The target is a DUF4351 domain-containing protein from Nostocales.

Target sequence: MKESVIYQDIVQKEAFKLISRLIKRRFGDIDESLVEQIRNLSAEQLEKLGEELLDFSEIADLVAWVEQQKEEK

Starting nanobody, numbered sequentially along the chain: QVQLVESGGALVQPGGSLRLSCAASGFTSRLLADSWYRQAPGKEREWVAAINRDGDITSYEDSVKGRFTISRDDARNTVYLQMNSLKPEDTAVYYCARIERVRGPRVTYWGQGTQVTVSS

Predicted complex (target, then binder):
Amino acid sequence: MKESVIYQDIVQKEAFKLISRLIKRRFGDIDESLVEQIRNLSAEQLEKLGEELLDFSEIADLVAWVEQQKEEK
Amino acid sequence: QVQLVESGGALVQPGGSLRLSCAASGFTSRLLADSWYRQAPGKEREWVAAINRDGDITSYEDSVKGRFTISRDDARNTVYLQMNSLKPEDTAVYYCARIERVRGPRVTYWGQGTQVTVSS
Repeated sequence: MKESVIYQDIVQKEAFKLISRLIKRRFGDIDESLVEQIRNLSAEQLEKLGEELLDFSEIADLVAWVEQQKEEK
Repeated sequence: QVQLVESGGALVQPGGSLRLSCAASGFTSRLLADSWYRQAPGKEREWVAAINRDGDITSYEDSVKGRFTISRDDARNTVYLQMNSLKPEDTAVYYCARIERVRGPRVTYWGQGTQVTVSS
């Protein structure tokens, strides 16, 4: 149990690092309020975000997508 | 379908302030985010600021950080852009946009725009 929790935490943190780099390449630096909400996403949600980033035109699309995740949990 | 109407655009001197309003009316589905864009003469429309439904995410384009503040009055269904320390490069037509979830897909609604001119 401890090892499973530690492993999943590591997976989530590595996904967040990757997603942060992708977002920075596409949109540049983003506001801290948005960074914090993305940091709190699950690994599964971060993977989904990575797939959908290609469809976003502007940072407003990312803001809307993050808001939508609050209702799908 | 949502209709968005901007107001508050004006001619101001550099260093001045304006507050733009974006009144939303009509049927509202599931609000996800409101935003402001601007288009200067001869340039492409660019994103300026965004606020999510819950109001706990605000985001700003770098050149307006610290000068502009986006907010929303849910009771009046109105989005604001408070613009302080205005500069000539802020001259543009300002548009509001609303992103909603409509039966599944996200849909963006646009206003018609309001002119802001900053000149000495």

All structures and binding changes here are computed predictions, not laboratory measurements.

Problem: The binder's Ile57, in CDR2, rests against target Leu34, Gln37, Val63 and Val66. What does Ile57→Leu do?

Solution: Predicted binding is weaker, and the starting design remains the current lead. No reliable pose emerges, but since the side chains are isomers, shape probably matters.

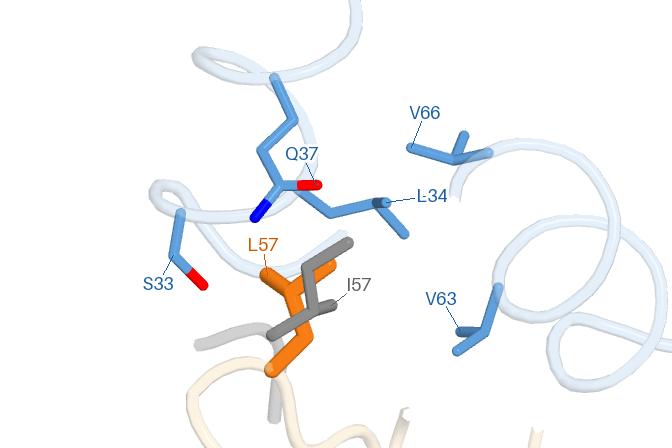
Ile57→Leu, with the old side chain gray, the new one orange, and target residues including Leu34, Gln37, Val63 and Val66 blue. The close-ups each come from a single predicted structure, whose polar contacts are dashed; some don't hold up in repeat predictions, and the text doesn't count them.

Problem: Ala33, in CDR1, touches target Ala64. Does adding a hydroxyl through Ala33→Ser matter?

Solution: The calculation is indifferent, so alanine stays. Serine keeps the contact and apparently fits, though binder Arg101 loses its salt bridge to target Glu72.

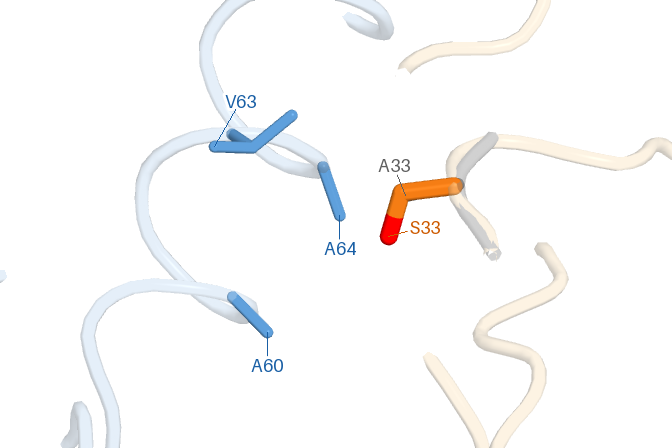
Ala33→Ser beside target Ala60, Val63 and Ala64.

Problem: Leu32 (CDR1) lies against target Ala64, Glu67 and Gln68; Arg53 (CDR2) pairs with target Glu67 and Glu71; Arg106 (CDR3) bonds to target Glu52 and Gln68. How does Leu32→Arg/Arg53→Ala/Arg106→Asn fare?

Solution: The modelled interface deteriorates sharply, and the design is dropped. Its placement is uncertain; lost packing and charge pairing could both contribute.

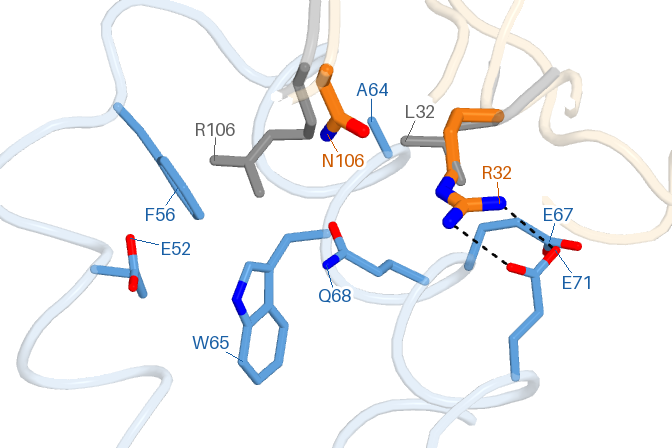
Leu32→Arg/Arg106→Asn near target Glu52, Ala64, Glu67 and Gln68.

Problem: Arg30, in CDR1, forms a salt bridge with target Glu71. What follows from Arg30→Gln?

Solution: Predicted binding is about the same, and the current lead stands. Glutamine only grazes Glu71, suggesting that this bridge is dispensable.

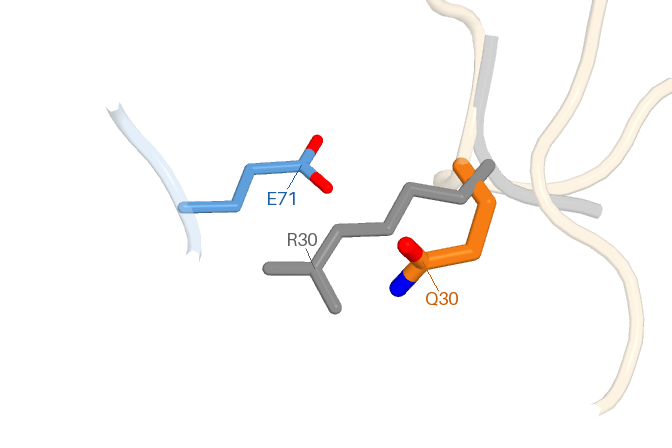
Arg30→Gln beside target Glu71.

Problem: Binder Leu32, Asn52 and Arg53 converge on the target's helical Glu67, through packing, a hydrogen bond and a salt bridge respectively. What about Leu32→Ser/Asn52→Tyr/Arg53→Lys?

Solution: This design is strongly disfavored by the calculation and set aside. Without a dependable pose, lost leucine packing and crowding by tyrosine are only possibilities.

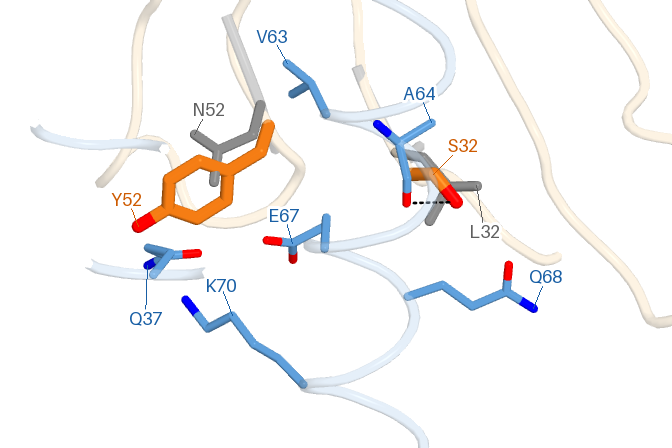
Leu32→Ser/Asn52→Tyr near target Ala64, Glu67 and Gln68.

Problem: Return to binder Arg30 and its bridge to target Glu71. How does Arg30→His compare?

Solution: The modelled interaction holds steady, so arginine remains. Histidine packs and hydrogen-bonds with Glu71, while binder Asp54 gains a backbone hydrogen bond with target Glu67, perhaps compensating for the bridge.

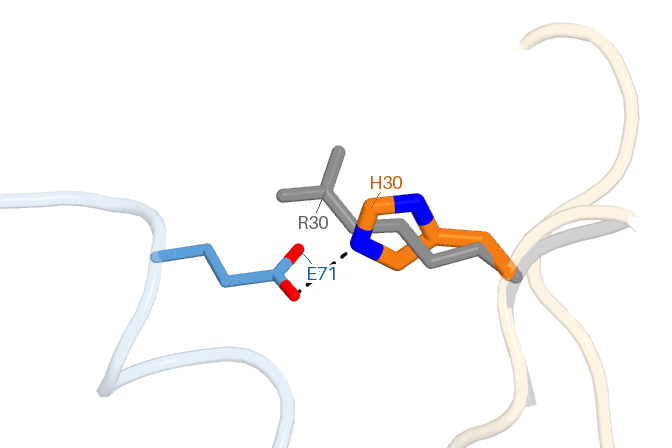
Arg30→His beside target Glu71.

Problem: Ile57→Val trims the binder side chain that meets target Leu34, Gln37, Val63 and Val66. Does one carbon make a difference?

Solution: Predicted binding hardly moves, and isoleucine is kept. Valine loses Val66 but reaches the others. Like isoleucine and unlike leucine, it branches at the beta carbon, which may be what this site prefers.

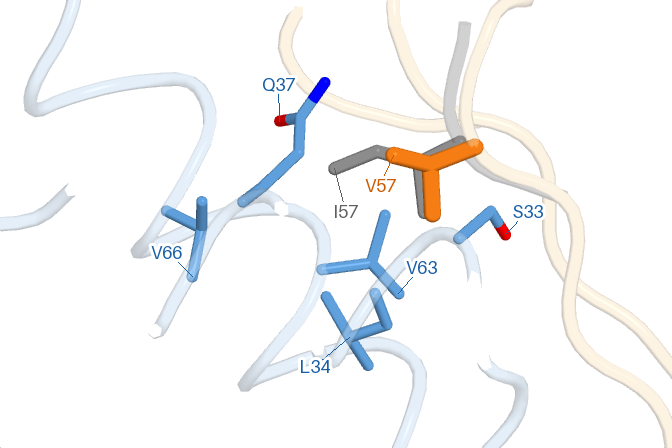
Ile57→Val among target Leu34, Gln37, Val63 and Val66.

Problem: Ile99, in CDR3, sits on the target's helical Ala60 and Ala64. What happens with Ile99→Arg?

Solution: Predicted binding is stronger, and this becomes the current lead. Arginine preserves the packing and adds salt bridges to target Glu58 and Asp61. Binder Tyr37 gains a hydrogen bond to Glu58, although binder Arg53 loses its bridge to target Glu67. A polar side chain probably suits this acidic neighborhood better than a purely hydrophobic one.

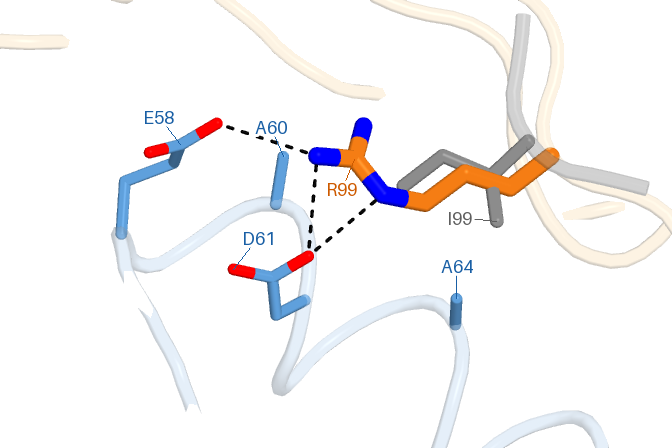
Ile99→Arg with target Glu58, Ala60, Asp61 and Ala64.

Problem: Binder Arg99 now pairs with target Glu58 and Asp61. What does Arg99→Lys change?

Solution: The calculation shows no clear preference, so arginine stays. Lysine gives up Glu58 but retains the Asp61 bridge and the alanine packing, which seems sufficient.

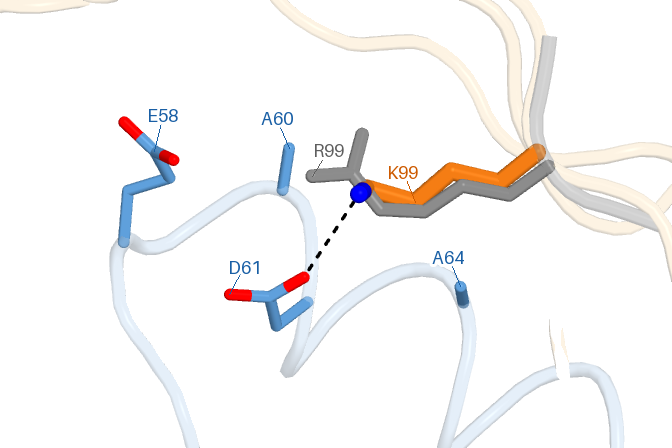
Arg99→Lys with target Glu58, Ala60, Asp61 and Ala64.

Problem: In the current lead, Arg53 leans on target Glu67 without a salt bridge. What should we expect from Arg53→Gln?

Solution: The modelled interaction gets much weaker, and the replacement is discarded. The binder cannot be placed reliably. The old contact alone hardly explains so large an effect; positive charge near the target's glutamates may matter even without direct pairing.

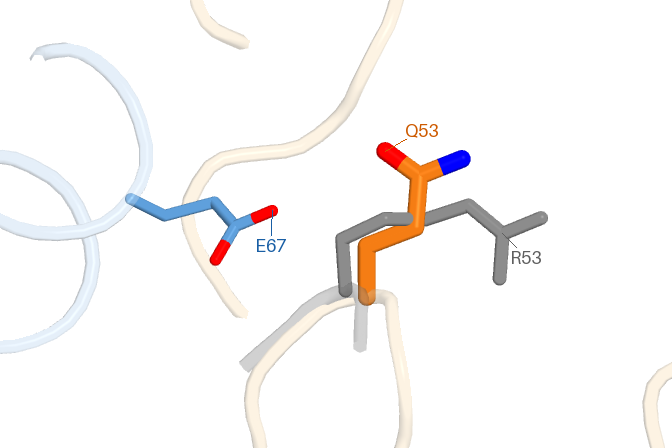
Arg53→Gln laid onto the earlier pose, beside target Glu67.

Problem: Binder Arg30 now bridges to target Glu67 and Glu71. How does Arg30→Ser fare?

Solution: It is predicted to impair binding and is not kept. Serine scarcely reaches Glu71, and binder Trp47 loses contact with target Ala60, though binder Arg53 takes over the bridges. Since glutamine and histidine are tolerated in the starting design, short reach or the changed background may be responsible.

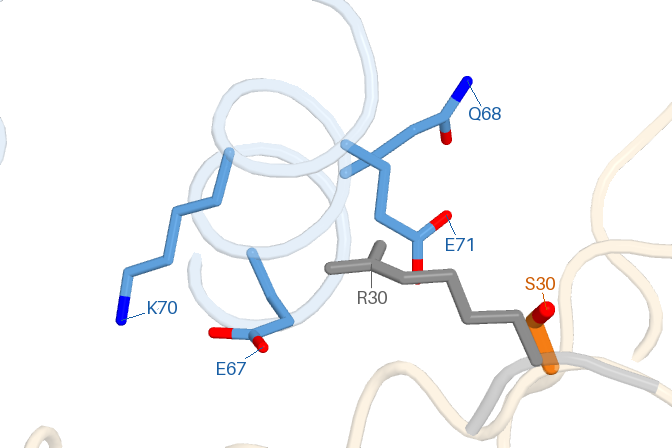
Arg30→Ser near target Glu67, Gln68, Lys70 and Glu71.

Problem: In CDR2, Asn52 and Arg53 contact target Glu67, while Asp54 lies near that acid and pairs with target Lys70. What does Asn52→Met/Arg53→Tyr/Asp54→Tyr do?

Solution: Predicted binding is far weaker, leaving the current lead in place. No trustworthy pose results. Losing the charge at binder position 53 might suffice, but added bulk and lost polar bonds could contribute.

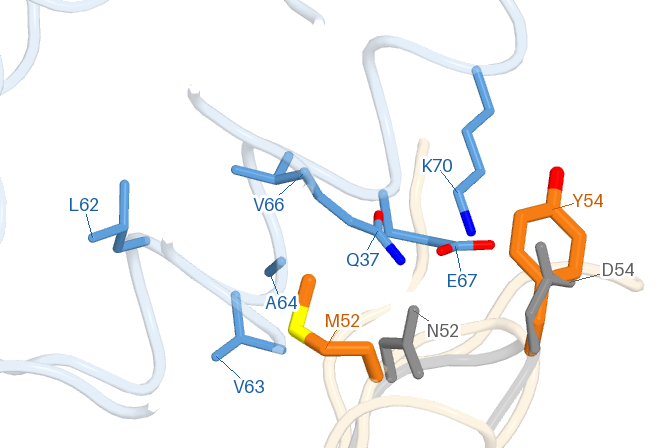
Asn52→Met/Asp54→Tyr laid onto the earlier pose, near target Val63, Glu67 and Lys70.

Problem: Asp56, in CDR2, hydrogen-bonds to target Gln37, pairs with target Lys70 and sits close to target Glu67. What is the net effect of Asp56→Ser?

Solution: The modelled interface improves, and this design becomes the current lead. Serine keeps the Gln37 bond and sheds the charge. Relief from repulsion by Glu67 plausibly outweighs the lost bridge.

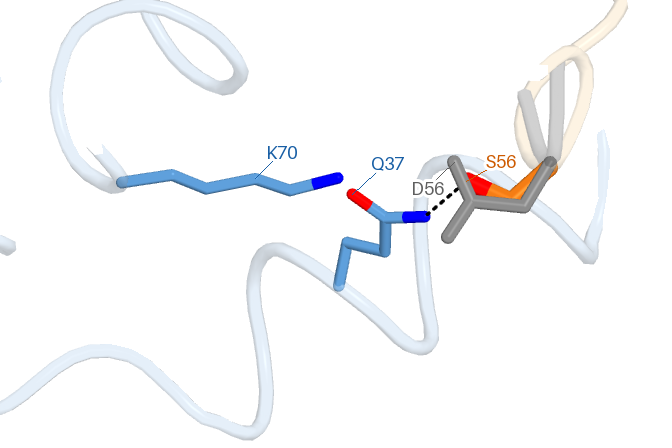
Asp56→Ser with target Gln37 and Lys70.

Problem: Binder Arg99 still engages target Glu58, Ala60, Asp61 and Ala64. What happens with the shorter, neutral side chain of Arg99→Thr?

Solution: Predicted binding is essentially unchanged, and arginine is retained. Threonine touches only Ala64, and binder Tyr37 lets go of Glu58, while binder Arg106 gains a bridge to target Glu52 and packing on Ala64. That shift may compensate, or polarity may matter more than charge here.

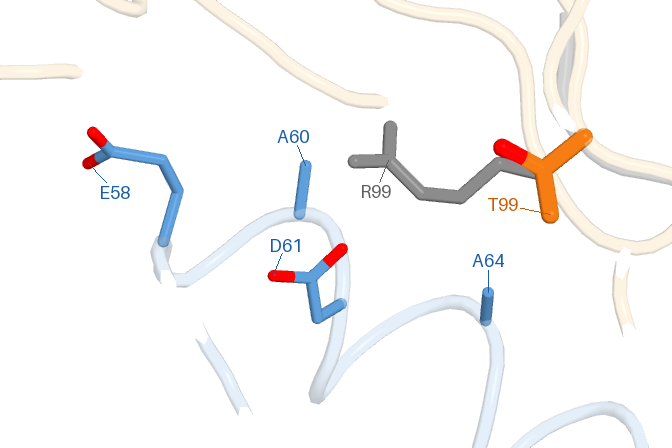
Arg99→Thr with target Glu58, Ala60, Asp61 and Ala64.

Problem: Binder Ile57 now nestles against target Leu34, Gln37 and Val63. How does Ile57→Pro compare?

Solution: It is heavily disfavored by the calculation, so isoleucine stays. The pose is unresolved; proline probably distorts the backbone and cannot supply the same branched packing.

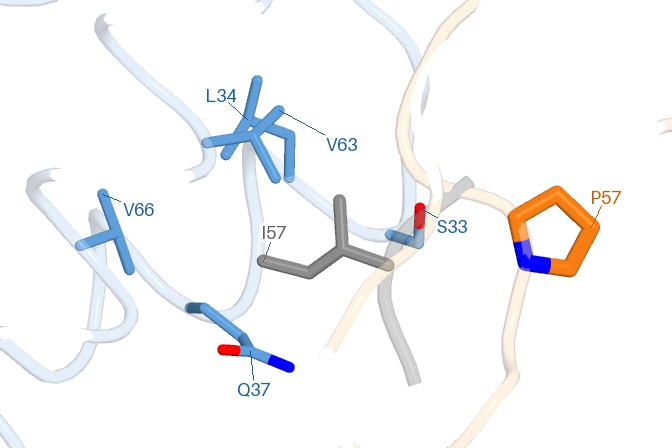
Ile57→Pro laid onto the earlier pose, among target Leu34, Gln37 and Val63.

Problem: Binder Arg53 touches target Glu67. In CDR3, Arg101 rests on target Gln68, and Pro105 has no consistent target partner. What comes of Arg53→Lys/Arg101→Leu/Pro105→Arg?

Solution: The modelled interaction gets stronger, and all three replacements are carried forward. Lys53 and Leu101 keep their predecessors' contacts, and Arg105 finds no steady partner. Binder Arg30 trades its bridge to target Glu71 for hydrogen bonds to the backbone of target Glu67 and Gln68. That rearrangement may help, but no single replacement can be credited.

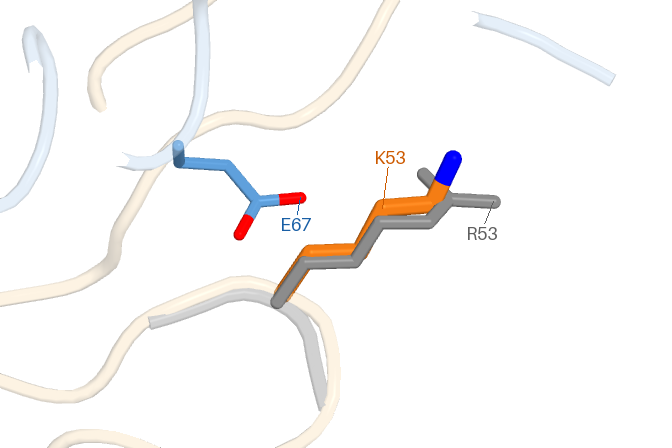
Arg53→Lys beside target Glu67.

The best design overall carries Arg53→Lys/Asp56→Ser/Ile99→Arg/Arg101→Leu/Pro105→Arg. Its interface is modelled with confidence, and predicted binding is far stronger than at the start.

Final sequence: QVQLVESGGALVQPGGSLRLSCAASGFTSRLLADSWYRQAPGKEREWVAAINKDGSITSYEDSVKGRFTISRDDARNTVYLQMNSLKPEDTAVYYCARRELVRGRRVTYWGQGTQVTVSS

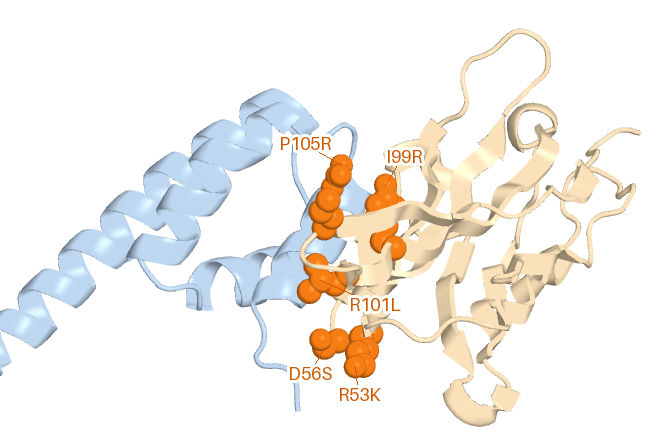
The final complex, with the target pale blue, the binder pale orange and side chains that differ from the start as orange spheres.

What, then, does this target want? The predictions favor a binder that covers the nonpolar helical surface at target Leu34, Ala60, Val63 and Ala64 and meets the surrounding acids with polar or positive groups. On the binder, that means beta-branched isoleucine or valine at 57, a positive side chain at 53, a neutral hydrogen-bonding serine at 56, and a polar residue at 99, where arginine, lysine and threonine perform similarly.

Binder Leu32, Tyr37, Trp47, Asn52, Asp54 and Arg106 also carry the modelled interface, as do hydrogen bonds from binder residues 58 to 60, though none is tested alone. The predictions argue against leucine or proline at 57, losing the charge at 53, aspartate at 56, serine at 30, and wholesale changes to the binder residues surrounding target Glu67.